# Design review: a nanobody against a Thermoflavifilum UPF0102 protein

The target is the UPF0102 protein SAMN05660895_0294 from Thermoflavifilum. All structures and binding outcomes here are computed predictions, not measurements.

Target sequence: MAVHHQTGKEGEMLARQYLEKLGFEILHQNWRDEHREIDIIARKDKLLVFVEVKTRRGYRGGWPEYAIHAKKEADLLTAAQHYLEENPFEGEVRFDVIAIVFDARQQPHVHHIPDALQ

Starting nanobody: QVQLQESGGGLVQPGGSLRLSCAASGSISNIYIMGWYRQVPGKERELVATISTEGETYFADSARGRFTISRGNAKNTVYLQMNNLKPEDTAVYYCWSLHRSSRWRVTWGQGTQVTVSS

In silico complex, binder last:
Amino acid sequence: MAVHHQTGKEGEMLARQYLEKLGFEILHQNWRDEHREIDIIARKDKLLVFVEVKTRRGYRGGWPEYAIHAKKEADLLTAAQHYLEENPFEGEVRFDVIAIVFDARQQPHVHHIPDALQ
Amino acid sequence: QVQLQESGGGLVQPGGSLRLSCAASGSISNIYIMGWYRQVPGKERELVATISTEGETYFADSARGRFTISRGNAKNTVYLQMNNLKPEDTAVYYCWSLHRSSRWRVTWGQGTQVTVSS
């Protein structure tokens, strides 16, 4: 059984549900571009959000990776550009991280980091 | 914020040429990419061409070979040179930008009409 694969799939489902509860419309999941896959693309009014979902078990090492690094930033901007070329939009664009951490009791904890692209 | 103003549209005969200009104002040093879309009434906007701050260009198939895109020295003006115009190029042409001040934002101009008719 592929525990890591199932954990990632479960994390993405939880992230989608979290965004829907906040009033976002889910436009795509696992959208592919030549340079990268975007886990979730969602919209709320005039806000378009490109979301990276991070899933893990346990809190060891704290929450170390919420920032998006400069090279990853360029890849995300390129993917967003390619999406926008095919899907016209006017408004705010944002790049978020949603971290899903399963505790020792297998309970998920959702941590949403809006505007994670610096 | 960035504001975009198009100019240079008009009526032209088939085979003719037009040069569209888009002047950006506001926080112009924060522009990541600019470009042009067009829209025929009753249809969705479609990409024509884009140019990044690094000078990388992209053209839709309908424009490739006939149109060129360039930017001014200060990178606050983008030009679309349209040659060998055809009746199917008739549309409202919108300038478009992806930029960041406090947030990433997509902004559109108000549009300029191009009509290709004998």

Numbering is sequential along each chain, with no antibody scheme. Residues are the binder's unless marked as the target's.

The nanobody lays CDR3 along a strand edge, where W104 and V106 form backbone hydrogen bonds with target V93 and G91. W104 rests against target L77, V93 and F95, while W96, V106 and W108 together cover target L84 and the P88 to E90 loop. R103 forms salt bridges with target E92 and D115, and Y32, I33, Y37 and L47 line the target helix from L77 to E85.

## The CDR3 loop

Round 1 tests R100F, replacing an arginine that hydrogen-bonds to the backbone of target L117. Against the starting design, the variant loses on predicted affinity. F100 lies against target Q118, but its ring cannot donate the hydrogen bond and may suit this polar spot poorly.

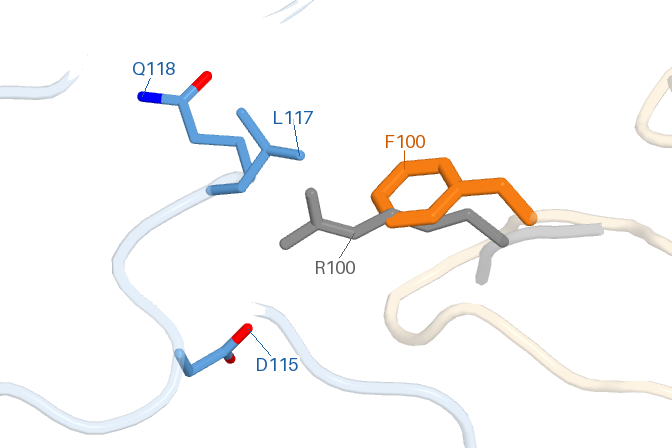
R100F near target D115, L117 and Q118, with the old side chain gray, the new one orange and target residues blue. Each close-up shows one of several predicted models, with close polar atoms joined by dashes; the description keeps to bonds found in a majority of the models.

Round 2 tries S102A/V106I. S102 grazes target D115, and V106 sits against target L84, F89 and E90. The pair appears highly detrimental to predicted binding, and the model cannot place the variant reliably. Isoleucine may crowd a snug site, though neither mutation is tested alone.

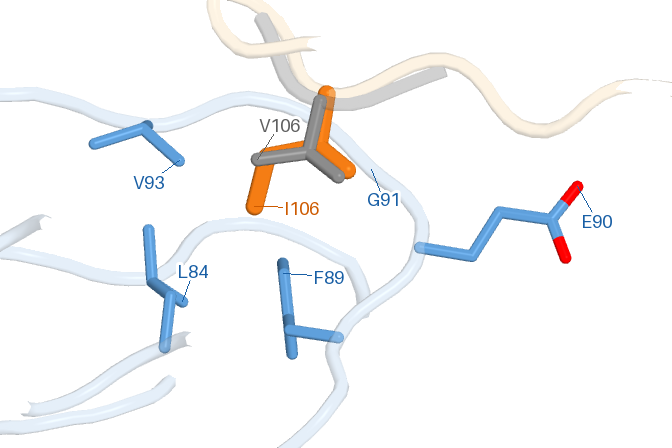
V106I among target L84, F89, E90, G91 and V93.

Round 3 makes H99Y, at a position with no consistent target contact. The predicted verdict is improved binding, and this becomes the working design. Y99 finds no consistent partner either, so the contacts leave the gain unexplained.

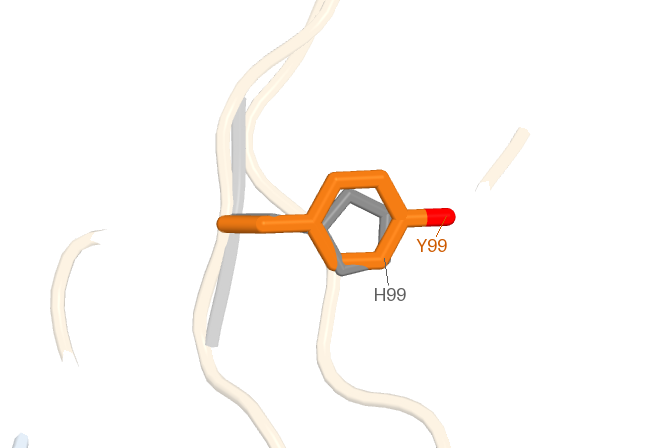
H99Y, with no target residue near enough to draw.

Round 4, L98V, shortens a leucine that brushes target V93. Against the working design, it loses heavily on predicted affinity and is dropped. No dependable complex emerges. Valine, branched next to the backbone, may distort the loop or underfill the space.

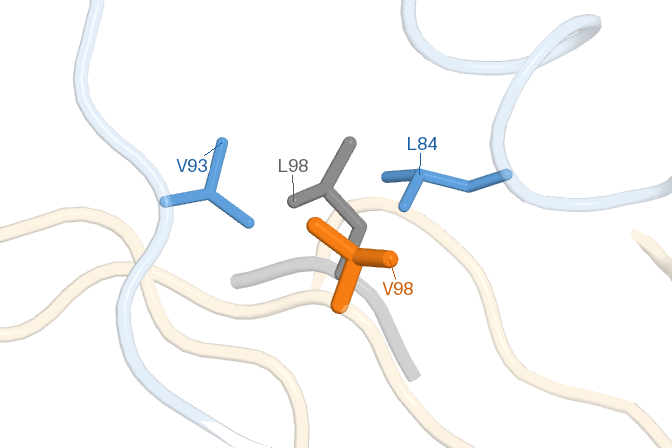
L98V beside target L84 and V93.

## The helix face and adjoining CDR3 contacts

Round 5 combines Y32A/T50R/R100H. Y32 leans on target L77 and now hydrogen-bonds to target T78, T50 skims target Q81 and E85, and R100 holds the target L117 backbone. The set appears inconsequential for modelled binding and is not kept. A32 and H100 give up their predecessors' contacts, while R50 gains a salt bridge to target E85 and T107 a hydrogen bond to target E90. Gains and losses may cancel.

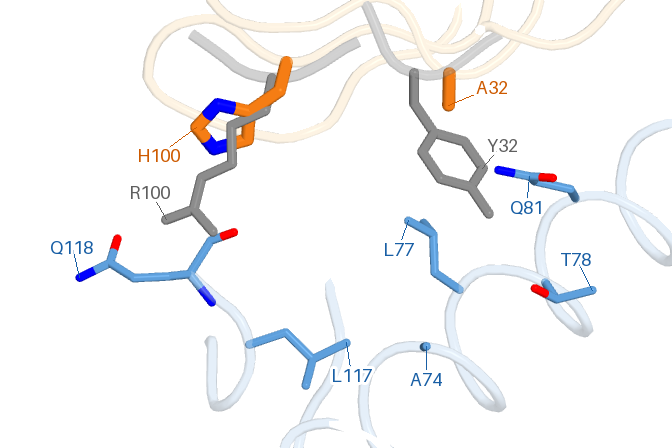
Y32A and R100H with target L77, T78, Q81 and L117.

Round 6, Y32T/W104H, replaces that same tyrosine and the tryptophan covering target L77, V93, F95 and, in this design, L117. The predicted verdict is severe impairment, so neither stays. The variant has no trustworthy placement. A smaller, more polar histidine probably covers the hydrophobic patch poorly, though Y32T may contribute.

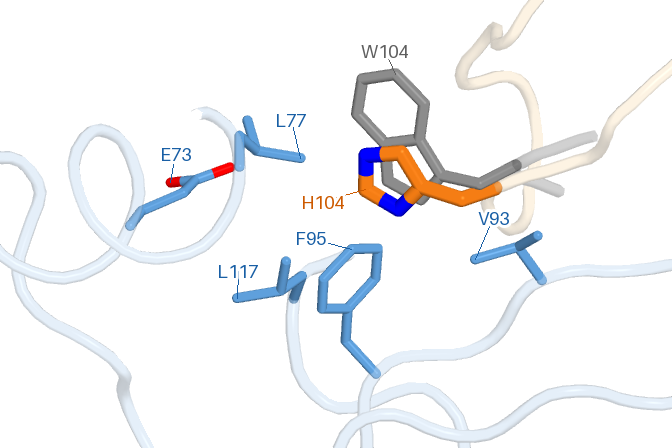
W104H facing target L77, V93, F95 and L117.

Round 7 tests Y32P/I33L/R100E, where the old residues meet target L77 and T78, Q81, and L117 respectively. The variant trails the working design on predicted affinity and is set aside. L33 still meets target Q81, and E100 and T50 hydrogen-bond to target Q118 and E85. These bonds may not offset losing the tyrosine's contacts or placing an acid near target D115.

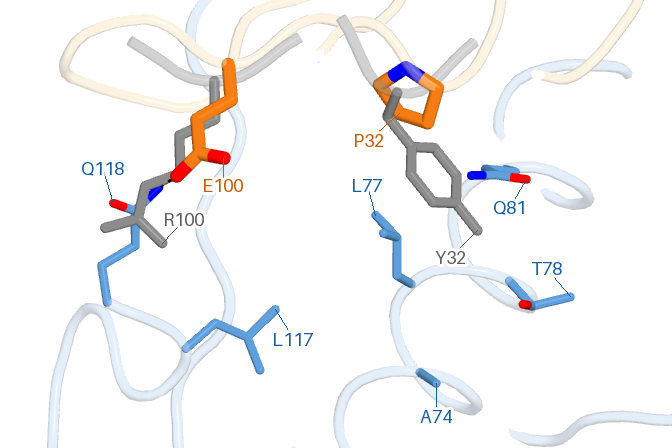
Y32P and R100E with target L77, T78, Q81, L117 and Q118.

Round 8 makes I33G/S52T. I33 rests on target Q81, and S52 has no regular partner. The pair appears beneficial to predicted binding and joins the working design. Both new residues only graze target Q81, but Y32 settles against target T78 and T50 hydrogen-bonds to target E85. Removing bulk may let the helix seat better, although W104 loses target L117 and W108 its hydrogen bond to target F89.

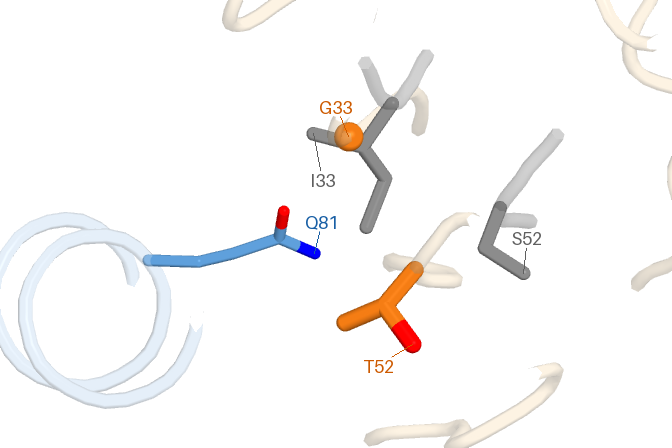
I33G and S52T beside target Q81.

## CDR2 and the strand edge

Round 9, S102N, changes a serine that now has no lasting target contact. The predicted verdict is no change in binding, and serine stays. Asparagine also engages nothing consistently, which probably explains the tie.

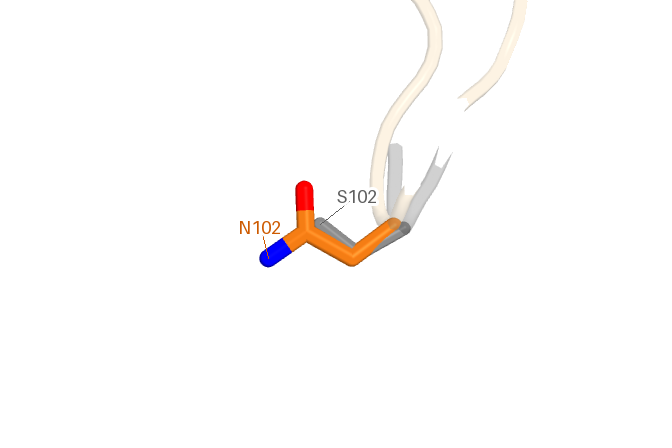
S102N, with no target residue within drawing range.

Round 10 tries E56R/R103F. E56 hydrogen-bonds to target H82, and R103 forms a salt bridge with target E92. The variant ties with the working design on predicted affinity and is not adopted. Both polar links vanish, but F103 still lies against target E92, while Y32 and L98 gain contact with target Q81 and L84. The links seem either dispensable or compensated.

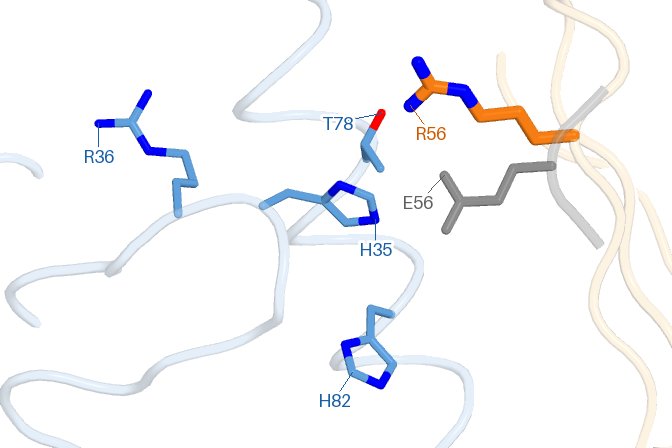
E56R near target H35, R36, T78 and H82.

Round 11 combines E56T/W104K/R105S. E56 bonds to target H82, W104 covers the hydrophobic patch, and R105 skims target G91 to V93. The set appears strongly detrimental to predicted binding and is discarded. The nanobody shifts, losing its hydrogen bonds to target H82 and T78. K104 keeps the backbone pairing and reaches target F95, but no longer covers target L77 or V93. The missing indole is the likeliest cause, though it is not isolated.

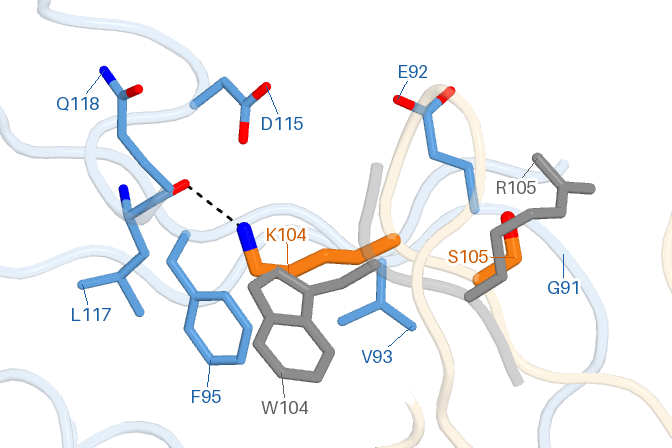
W104K and R105S with target G91, E92, V93 and F95.

Round 12, E56D/W104T/T107P, revisits the partners of target H82 and the hydrophobic patch, and replaces a threonine hydrogen-bonded to target E90. The computed verdict is severely impaired binding, so the working design stands. No reliable arrangement is found. Threonine offers far less surface than tryptophan, and proline could disturb the neighboring backbone pairing.

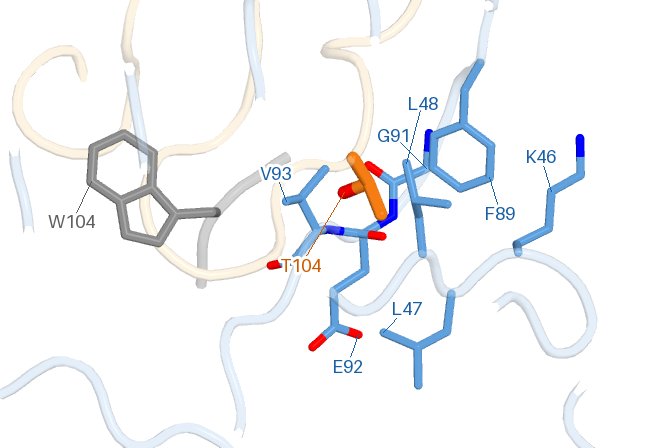
W104T, with the variant laid onto the earlier design's pose, near target F89, G91, E92 and V93.

## The CDR3 flanks and the interface rim

Round 13 tests T52I/L98Y/R100W. At this stage L98 rests on target Q81, while T52 and R100 lightly touch target Q81 and D115. The variant loses to the working design by a wide margin in predicted affinity and is dropped. Yet I52 meets target Q81 and Y98 spreads over target L77, A80, Q81, L84 and V93, while W100 has no stable partner. The contacts do not explain the loss; a buried hydroxyl or an exposed tryptophan might.

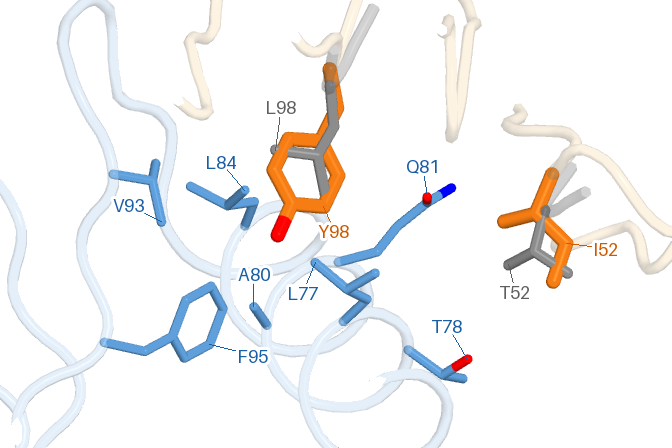
L98Y and T52I with target L77, A80, Q81, L84 and V93.

Round 14 makes N30I/T53R/T107K. Of the old residues, only T107 consistently engages the target, through its hydrogen bond to target E90. The set appears beneficial to modelled binding and is carried forward. I30 and R53 make no lasting contact and K107 merely brushes target E90, so contacts do not account for the gain. Added positive charge may complement this acidic surface.

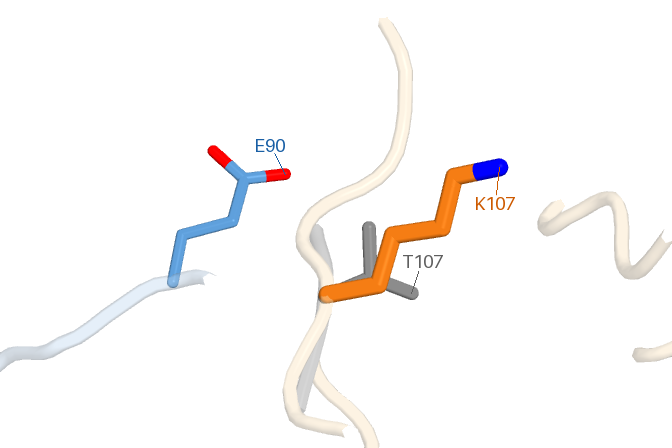
T107K beside target E90.

Round 15 tries R105S alone, removing an arginine that skims target G91, E92 and V93. The predicted verdict is unchanged binding, and arginine stays. Serine makes the same faint contacts, suggesting that this mutation did not drive the loss in round 11.

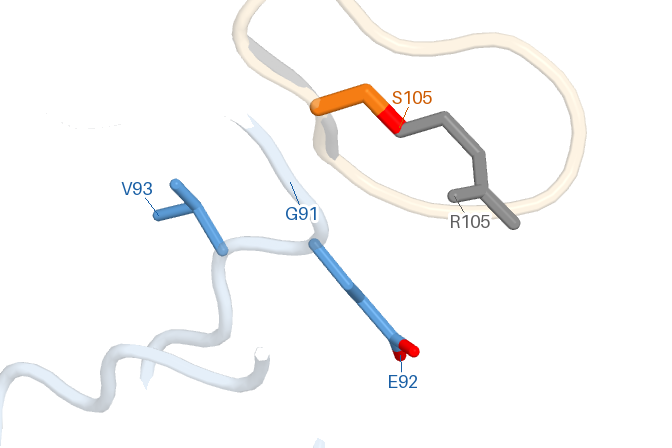
R105S along target G91, E92 and V93.

Round 16 is L98F/R100K. L98 now lies against target L84, and R100 forms a salt bridge with target D115. The variant matches the working design on predicted affinity and is not kept. F98 reaches target L77, A80, Q81, L84 and V93, while K100 loses the bridge. The effects may offset each other, and a ring at 98 seems to fit, so bulk there is unlikely to explain round 13 alone.

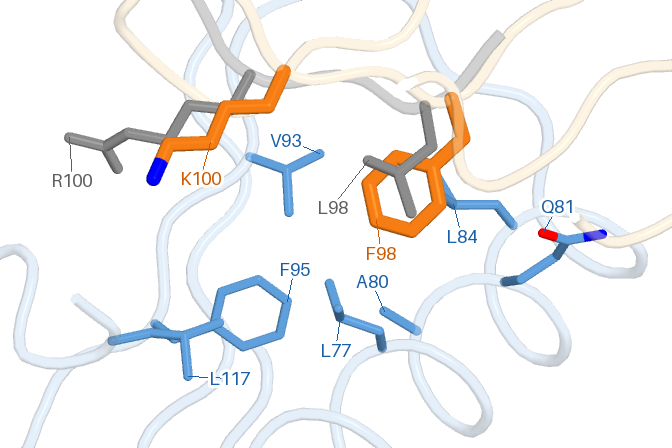
L98F and R100K with target L77, A80, Q81, L84, V93 and L117.

Round 17, R105A, trims the arginine beside target G91 to V93 to a methyl group. It appears inconsequential for predicted binding and is not adopted. Alanine grazes the same residues, suggesting that this side chain contributes little.

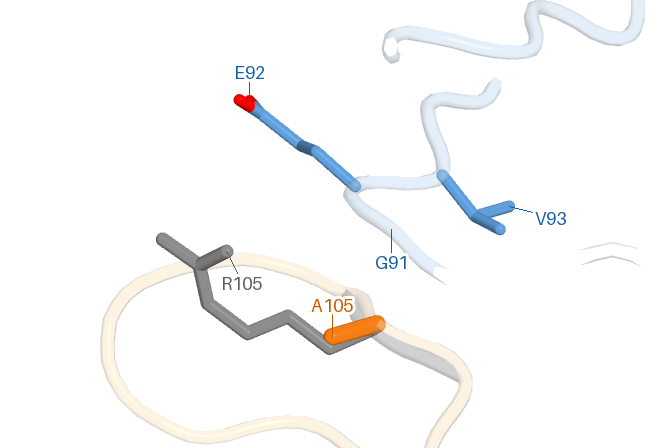
R105A along target G91, E92 and V93.

## The whole interface

The best design carries N30I/I33G/S52T/T53R/H99Y/T107K. It is predicted to bind far better than the start, with a confidently modelled interface.

Final nanobody: QVQLQESGGGLVQPGGSLRLSCAASGSISIIYGMGWYRQVPGKERELVATITREGETYFADSARGRFTISRGNAKNTVYLQMNNLKPEDTAVYYCWSLYRSSRWRVKWGQGTQVTVSS

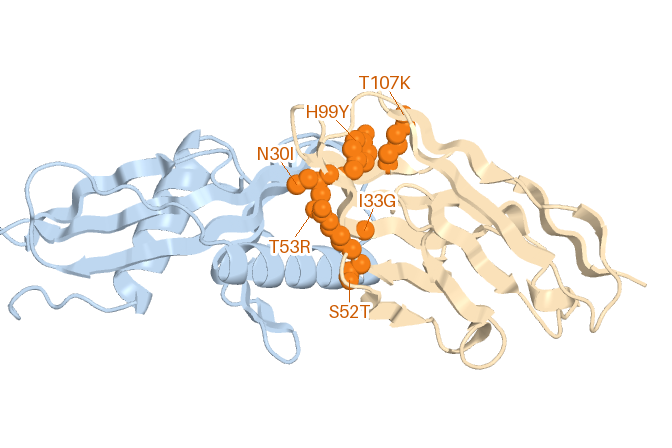
The final complex, with the target pale blue, the binder pale orange and side chains that differ from the start as orange spheres.

The predictions favor a CDR3 paired with the backbone of target G91 and V93, with tryptophan at 104 over target L77, V93 and F95 and a compact valine at 106. W96, L98 and W108 extend the hydrophobic cover across target L84 and the following loop. Along the helix, the best design has Y32, Y37, T50 and E56 hydrogen-bonding to target T78, the L84 backbone, E85 and H82, with glycine at 33 favored together with threonine at 52.

Tyrosine at 99 and the more positive I30/R53/K107 set are also favored, without an evident contact to explain either. Position 105 accepts small residues, 102 accepts asparagine, and the salt bridges from 100 and 103 can be traded in some combinations. The predictions argue against valine at 98 and phenylalanine at 100 and, on evidence from combined mutations only, against replacing W104, enlarging V106 or putting proline at 107.